# Nanobody mutations against Truepera ribonuclease VapC

The target was ribonuclease VapC from Truepera sp.

Target sequence: MPKRYLLDTDLLIAAFRVNRKAVSFMAGLTGDQLVCSTVTYIEVAAGEFRRDPRRDQTLRDMFQGFTLVPLSEEIAKRAGREVVRIGSAVAKLRSGDLAIGATALVERRTLVTRNVKHFALIPGLKIEDWSE

Starting nanobody, numbered sequentially along the chain: QVQLQESGGGLVQAGGSLRLSCAASGTTYKILFSGWYRQAPGKERELVAGIIAEHFKIYADSVKSRFTISRDNAKNTVYLQMNSLKPEDTAVYYCAAFYEDDVDVEYWGQGTQVTVSS

The predicted pose of the binder on its target:
Amino acid sequence: MPKRYLLDTDLLIAAFRVNRKAVSFMAGLTGDQLVCSTVTYIEVAAGEFRRDPRRDQTLRDMFQGFTLVPLSEEIAKRAGREVVRIGSAVAKLRSGDLAIGATALVERRTLVTRNVKHFALIPGLKIEDWSE
Amino acid sequence: QVQLQESGGGLVQAGGSLRLSCAASGTTYKILFSGWYRQAPGKERELVAGIIAEHFKIYADSVKSRFTISRDNAKNTVYLQMNSLKPEDTAVYYCAAFYEDDVDVEYWGQGTQVTVSS
Repeated sequence: MPKRYLLDTDLLIAAFRVNRKAVSFMAGLTGDQLVCSTVTYIEVAAGEFRRDPRRDQTLRDMFQGFTLVPLSEEIAKRAGREVVRIGSAVAKLRSGDLAIGATALVERRTLVTRNVKHFALIPGLKIEDWSE
Repeated sequence: QVQLQESGGGLVQAGGSLRLSCAASGTTYKILFSGWYRQAPGKERELVAGIIAEHFKIYADSVKSRFTISRDNAKNTVYLQMNSLKPEDTAVYYCAAFYEDDVDVEYWGQGTQVTVSS
């Protein structure tokens, strides 16, 4: 049974730049493993629109074949609980990271990211570093 | 040993089209990346378009909507359809690939010249 993954923004950006480890990781995935948060979509879209606001088709092409997990009420509630559990250390997380981590927890998926130190602040989150 | 052979280059008028082909031989390994790079005289080689496995196509900003990359797995061949060509597209075009068992090894073709006249 292939692992249930949630793919973080940094993996996708690295793959778009043809980083060899990122590409190797991505190429080993089945279509059912191409899953990311809509928060990752926000982050990629912001980068693309900053370059050219007419990049709608580019975004569609970049995310073809992906399942996008929306920031549901359940995920938002879980993110809120994690803010309290992490305490003052939450200032070390970007708000998008917390939402992505909560998505992985609710979806019972292993988060694939190089940002292991930051995401390790979120209790119970399974993390796989794509660069190893 | 993996070998990549480009074809389809040539001289074309601005606004015209060309289709580049890159045939791979010498491997049955799973392909991880195949793509097209180009290098104009005095410039650094730049990515033009790529396919990551079977999942993603990526394009340089300068060629988006004009160029299309595709692959025929049965023929082990990757294509670059180049439409609405501009003199700025003049370069040597190289195909590149890497494979599962040799992820740290890049394979490159010898290059094919594309010249776009005004």

All structures here were modelled, and every statement about binding is a prediction from those models rather than a measurement.

## I52Y/V103D

With I52Y/V103D, computed binding went down sharply, and the starting sequence remained the working design. I52 in CDR2 had rested against the target's A15 and V23, while V103 in CDR3 had only grazed target R20. The variant could not be placed reliably. Tyrosine may have been too bulky for that nonpolar helix surface, but the aspartate's effect could not be separated out.

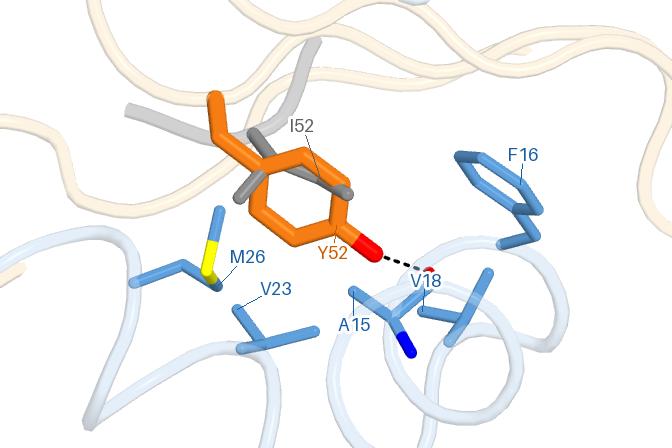
I52Y near target A15, V23 and M26, with the old side chain gray, the new one orange and target residues blue. Here and below, any dashes link polar atoms that lie close in one sampled model; some don't hold up in repeat predictions, and the text doesn't count them.

## F56I/F98L

F56I/F98L left computed binding about level and was not kept. F56 in CDR2 had touched the target's M26, M62 and F66, whereas isoleucine met L34. In CDR3, F98 had covered target V18, R20 and V23, and leucine retained only R20. The salt bridge from binder E106 to R20 also disappeared. The contacts did not explain why these losses cost so little.

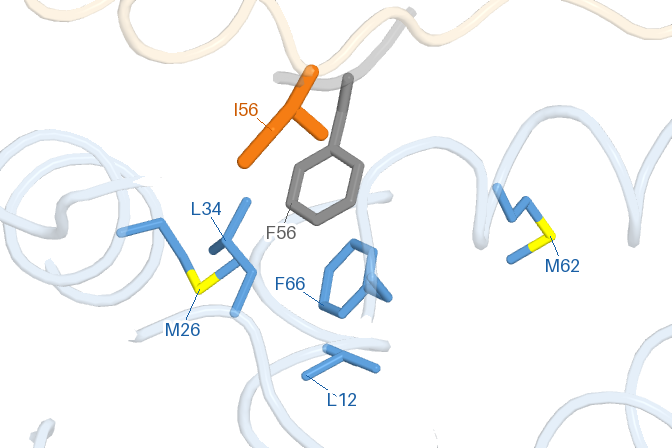
F56I with target M26, L34, M62 and F66.

## E106M

The modelled interaction got stronger with E106M, which became the working design. This CDR3 glutamate had both leaned against target R20 and formed a salt bridge with it. Methionine kept the contact without the charge, and binder V103 settled against R20 too. An exposed salt bridge often gains little over leaving both charges in water, so nonpolar cover for the arginine's long side chain may have been worth more.

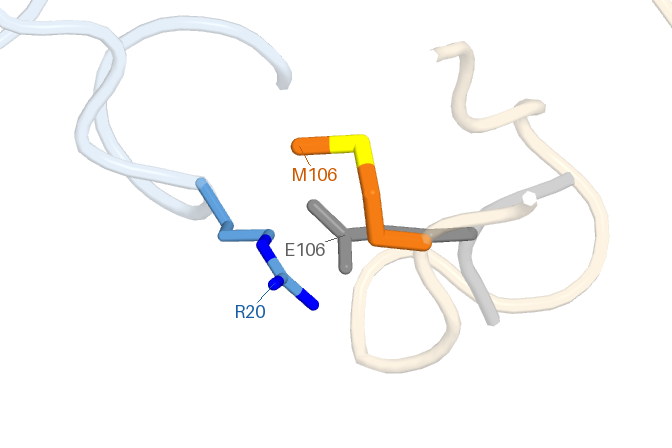
E106M beside target R20.

## V103I

V103I raised computed binding and was carried forward alongside M106. Valine had touched only the target's R20. Isoleucine reached R20, K21 and S24, and its backbone formed a hydrogen bond to R20. One extra carbon probably let this β-branched residue fill the space along the helix and seat CDR3 more closely.

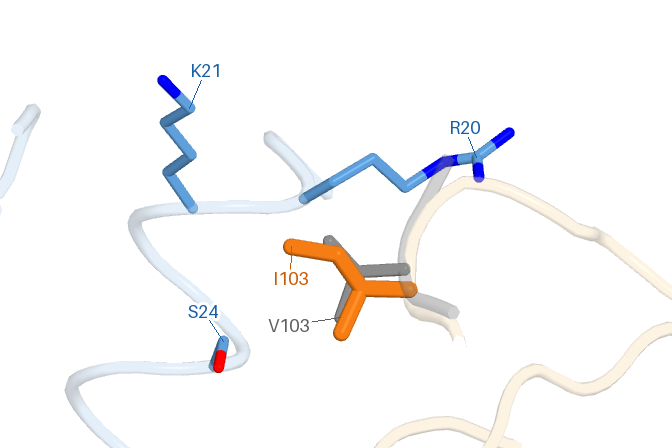
V103I with target R20, K21 and S24.

## F33I/F56Y

The modelled interaction became much weaker with F33I/F56Y, and the pair was dropped. F33 in CDR1 had contacted target V18, and F56 in the working design lay against target M26, L34 and F66. No dependable binding geometry emerged for the variant. Losing the ring at 33 or adding a hydroxyl near the nonpolar patch at 56 could each have contributed.

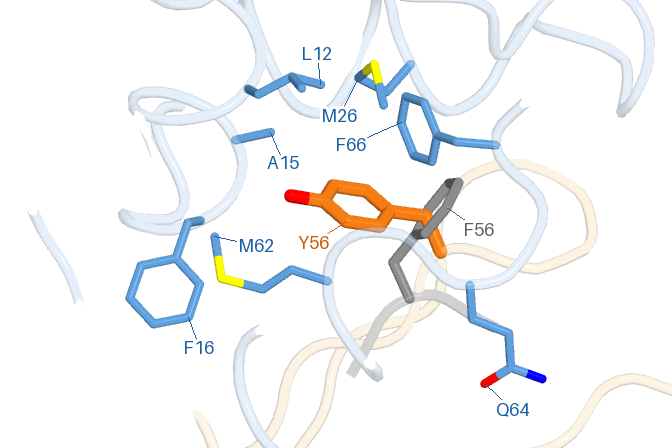
F56Y with surrounding target residues, including M26, M62 and F66.

## L32F

L32F made no real difference to computed binding, so leucine stayed. Both side chains at this CDR1 position lay against the target's S24 and A27. The larger ring found no new partner, which suggested that leucine already covered what these small helix residues offered.

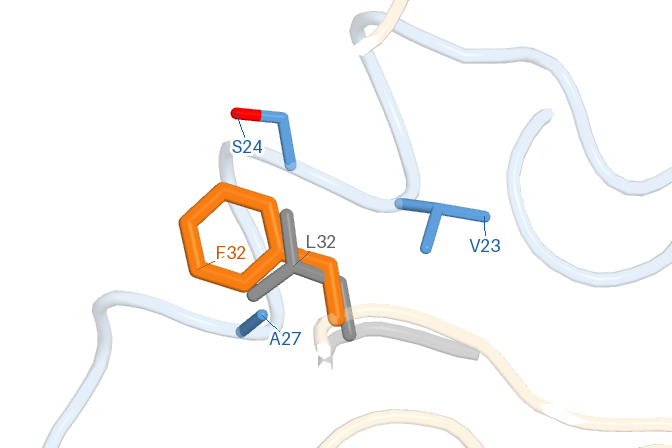
L32F with target V23, S24 and A27.

## Y59K/F98E

Computed binding fell steeply for Y59K/F98E, which was discarded. Y59 in CDR2 had made no lasting contact with the target, while F98 had covered target R20 and V23. The model could not settle on a placement for this variant. Glutamate might have paired with R20, but it also put a charge where a ring had shielded V23. That was a plausible cause, although the lysine could not be ruled out.

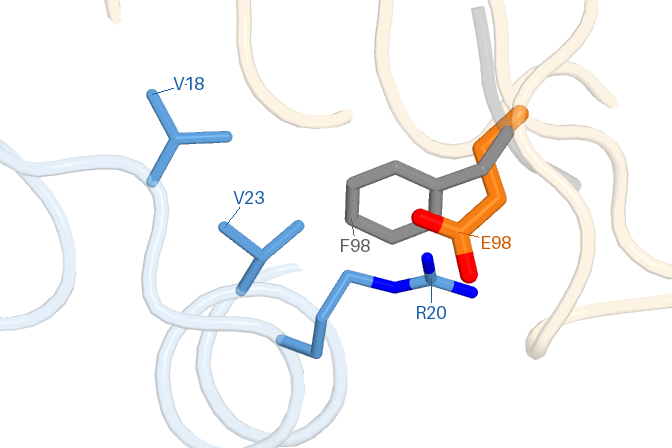
F98E with target V18, R20 and V23.

## F56R

With F56R the modelled interaction was essentially unchanged, and the working design kept phenylalanine. The ring had touched the target's M26, L34 and F66. Arginine instead lay along F16 and F66 and hydrogen-bonded to the backbone of target M62 and Q64. Its nonpolar stem and polar tip apparently made up for the lost hydrophobic contacts.

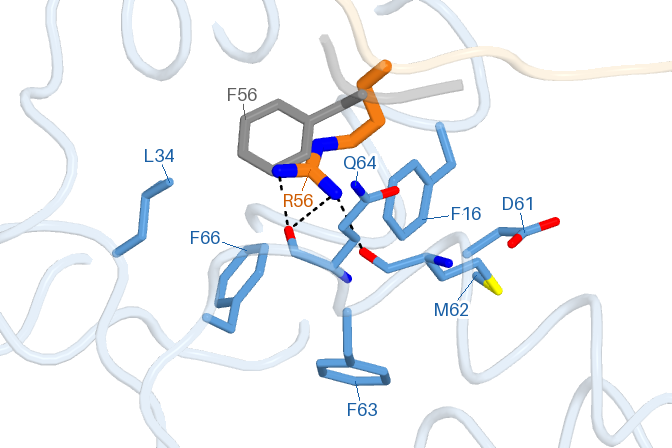
F56R with nearby target residues, including F16, M62, Q64 and F66.

## I58L

Computed binding held steady with I58L, and the mutation was not adopted. Isoleucine and leucine at this CDR2 position both touched target F16, although binder I52 lost its own contact with that ring. Moving the branch point of an equally sized side chain seemed to offer nothing new.

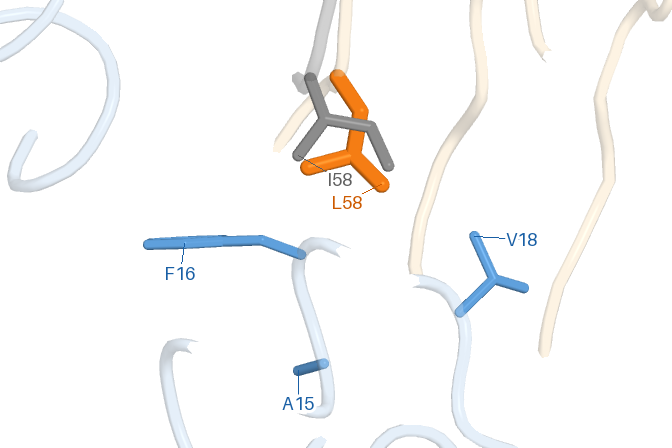
I58L with target A15, F16 and V18.

## F33L

F33L weakened the modelled interaction and was set aside. Phenylalanine had contacted the target's V18, but leucine met V23 instead. Other contacts shifted too: binder I52 traded target F16 for M26 and A27, and binder I103 lost target K21. The ring at 33 therefore seemed to matter both for reaching V18 and for positioning the neighbouring loops.

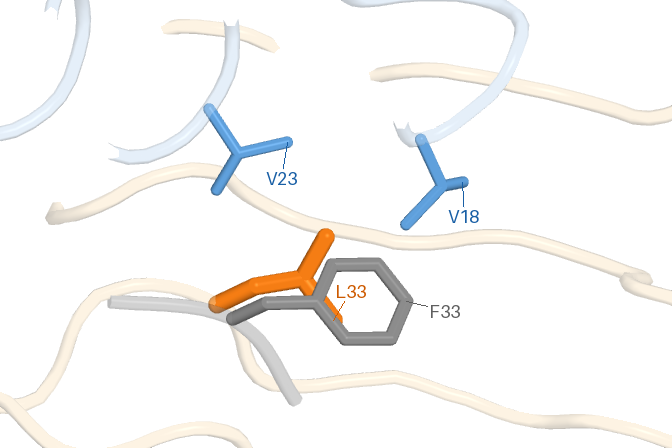
F33L with target V18 and V23.

## I103E

Computed binding went down with I103E, so isoleucine stayed. Its contacts with target R20, K21 and S24 and its backbone hydrogen bond all vanished, and glutamate found no stable partner despite the basic residues there. Binder D104 exchanged its backbone hydrogen bond to R20 for a salt bridge, and binder M106 came away from R20. Close fit appeared to count for more here than complementary charge.

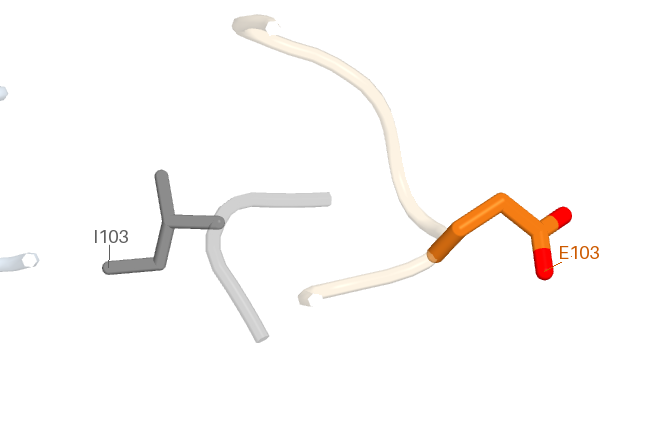
I103E, with the old binder laid onto the new pose and no target residue near enough to draw.

## I103F

I103F also gave a weaker modelled interaction and was not kept. Phenylalanine held none of isoleucine's contacts with target R20, K21 and S24. Again binder M106 left R20 while D104 formed a salt bridge to it. Hydrophobicity alone was apparently insufficient, and the rigid ring probably could not fit where the branched chain had.

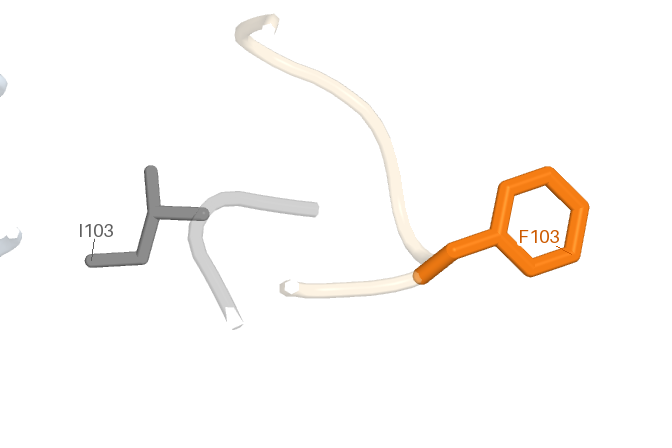
I103F, with the old binder superposed on the new pose and no target residue within drawing range.

## Y59N

The modelled interaction stayed much the same with Y59N, and tyrosine was retained. Neither residue made a persistent target contact, though binder I52 shifted from target F16 toward M26 and A27. Position 59 seemed to contribute little directly.

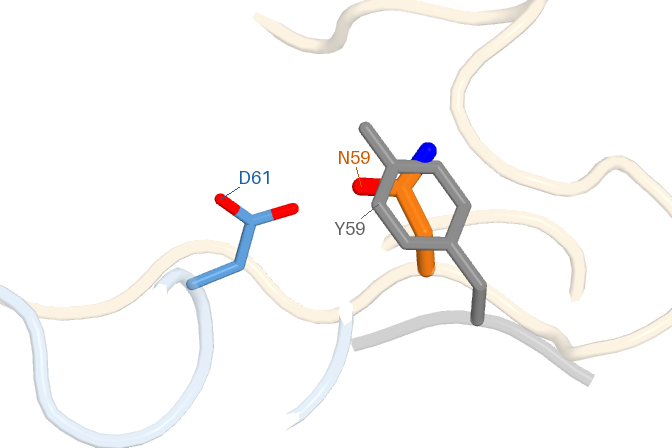
Y59N with the target's D61.

## F33V/F56D

F33V/F56D brought a large drop in computed binding and went no further. The mutations removed the ring that had met target V18 and the one that had met target M26, L34 and F66, and the resulting complex had no trustworthy arrangement. Valine may have been too short, in line with F33L. Aspartate also lacked the long stem that had probably helped arginine at 56. Neither mutation could be blamed alone.

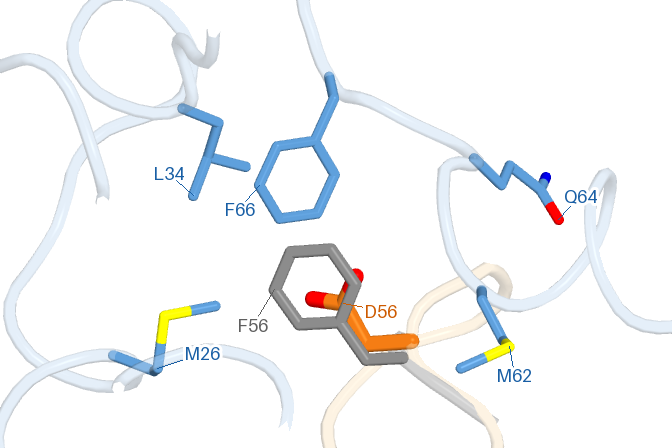
F56D, with the variant laid onto the earlier design's pose, near target M26, L34, M62 and F66.

## Y59A/F98Y

With Y59A/F98Y the modelled interaction got far weaker, leaving the working design as it was. Alanine at 59, like tyrosine, stayed clear of the target. Y98 kept target R20 but lost V23, while binder I103 lost target K21 and M106 lost R20. Since Y59N had been neutral, the new hydroxyl at 98 was the likelier culprit, though an indirect effect of alanine remained possible.

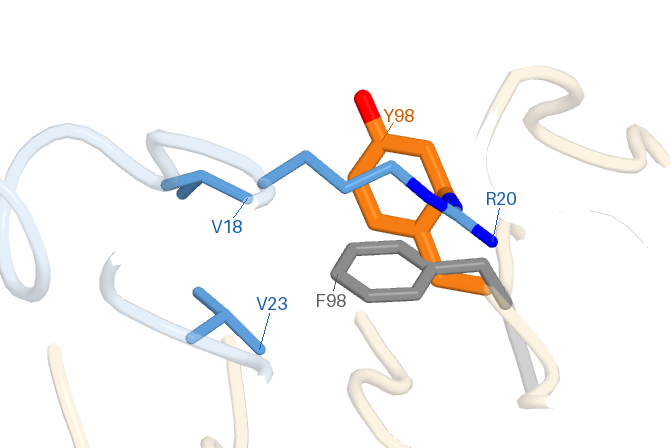
F98Y with target V18, R20 and V23.

## F56I/I58W

Computed binding went up with F56I/I58W, and both mutations entered the working design. I56 kept the target's M26 and L34 but gave up F66. W58 touched target F16, as isoleucine had, and added a hydrogen bond to its backbone. Binder I52 moved from F16 to M26 and A27. Tryptophan offered a broad ring and an NH donor together, but this variant alone could not assign the gain.

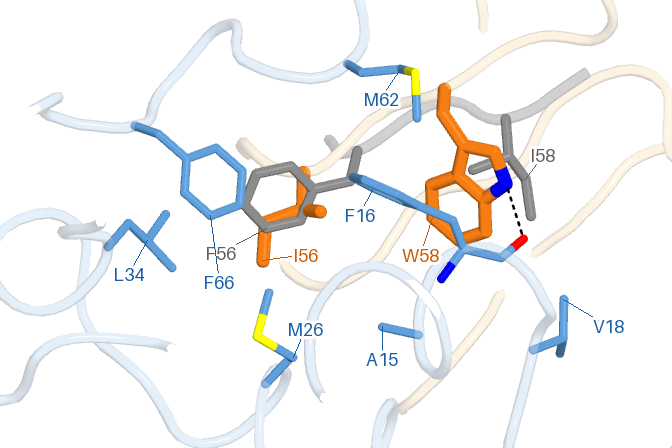
F56I and I58W with nearby target residues, including F16, M26 and L34.

## W58I

Reverting with W58I lowered computed binding, so tryptophan stayed. Isoleucine still touched target F16, but the hydrogen bond to its backbone was gone. Binder I56 also lost target L34, and I52 lost M26 and A27. Because I56 was present in both designs, this comparison isolated a predicted benefit from W58, probably through its hydrogen bond and the seating of CDR2.

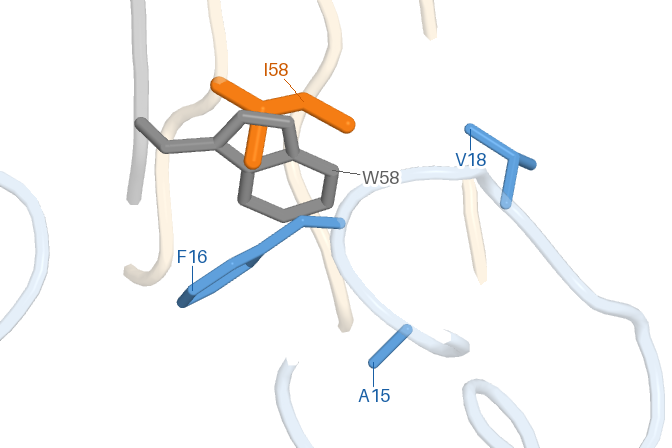
W58I with target A15, F16 and V18.

## The final design

The best design overall carried F56I/I58W/V103I/E106M. Its computed binding was far stronger than that of the starting nanobody, and its interface was predicted with moderate confidence.

Final sequence: QVQLQESGGGLVQAGGSLRLSCAASGTTYKILFSGWYRQAPGKERELVAGIIAEHIKWYADSVKSRFTISRDNAKNTVYLQMNSLKPEDTAVYYCAAFYEDDIDVMYWGQGTQVTVSS

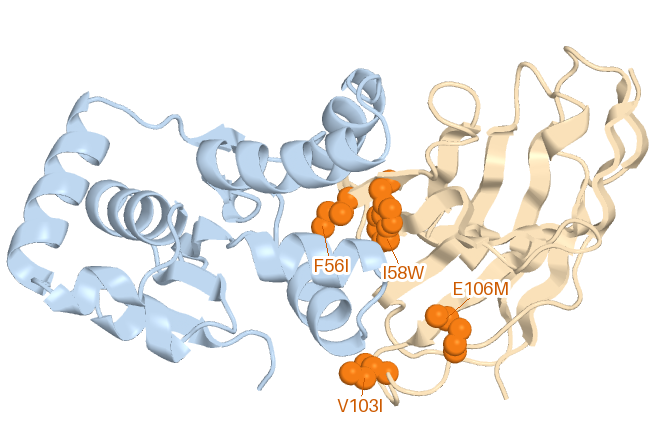
The final complex, with the target pale blue, the binder pale orange and side chains that differ from the start shown as orange spheres.

## What this target wants from a binder

The predictions favored close, mostly nonpolar contact along the target's surface from F16 to A27. Around target R20, K21 and S24, that meant isoleucine at binder position 103, methionine at 106 and backbone hydrogen bonds from I103 and D104. Phenylalanine at 98 covered target R20 and V23, and leucine there was tolerated in one paired variant. Target V18 was best served by phenylalanine at 33, and target F16 by tryptophan at 58, which added a hydrogen bond that isoleucine and leucine side chains cannot make.

Binder I52 and I56 covered the hydrophobic patch around target V23, M26 and L34, with 56 also accepting phenylalanine or arginine. Positions 32 and 59 tolerated the single mutations tried. Binder K30 bonded to the backbone of target A27, and framework D61 formed salt bridges with target R51 and R55, but neither was varied.

The predictions argued against adding acidic side chains merely because R20 is basic, placing a bulky ring at 103, or shrinking F33 or W58. Tyrosine at 52, tyrosine or aspartate at 56, and tyrosine or glutamate at 98 also looked risky, although each was tested only alongside another mutation.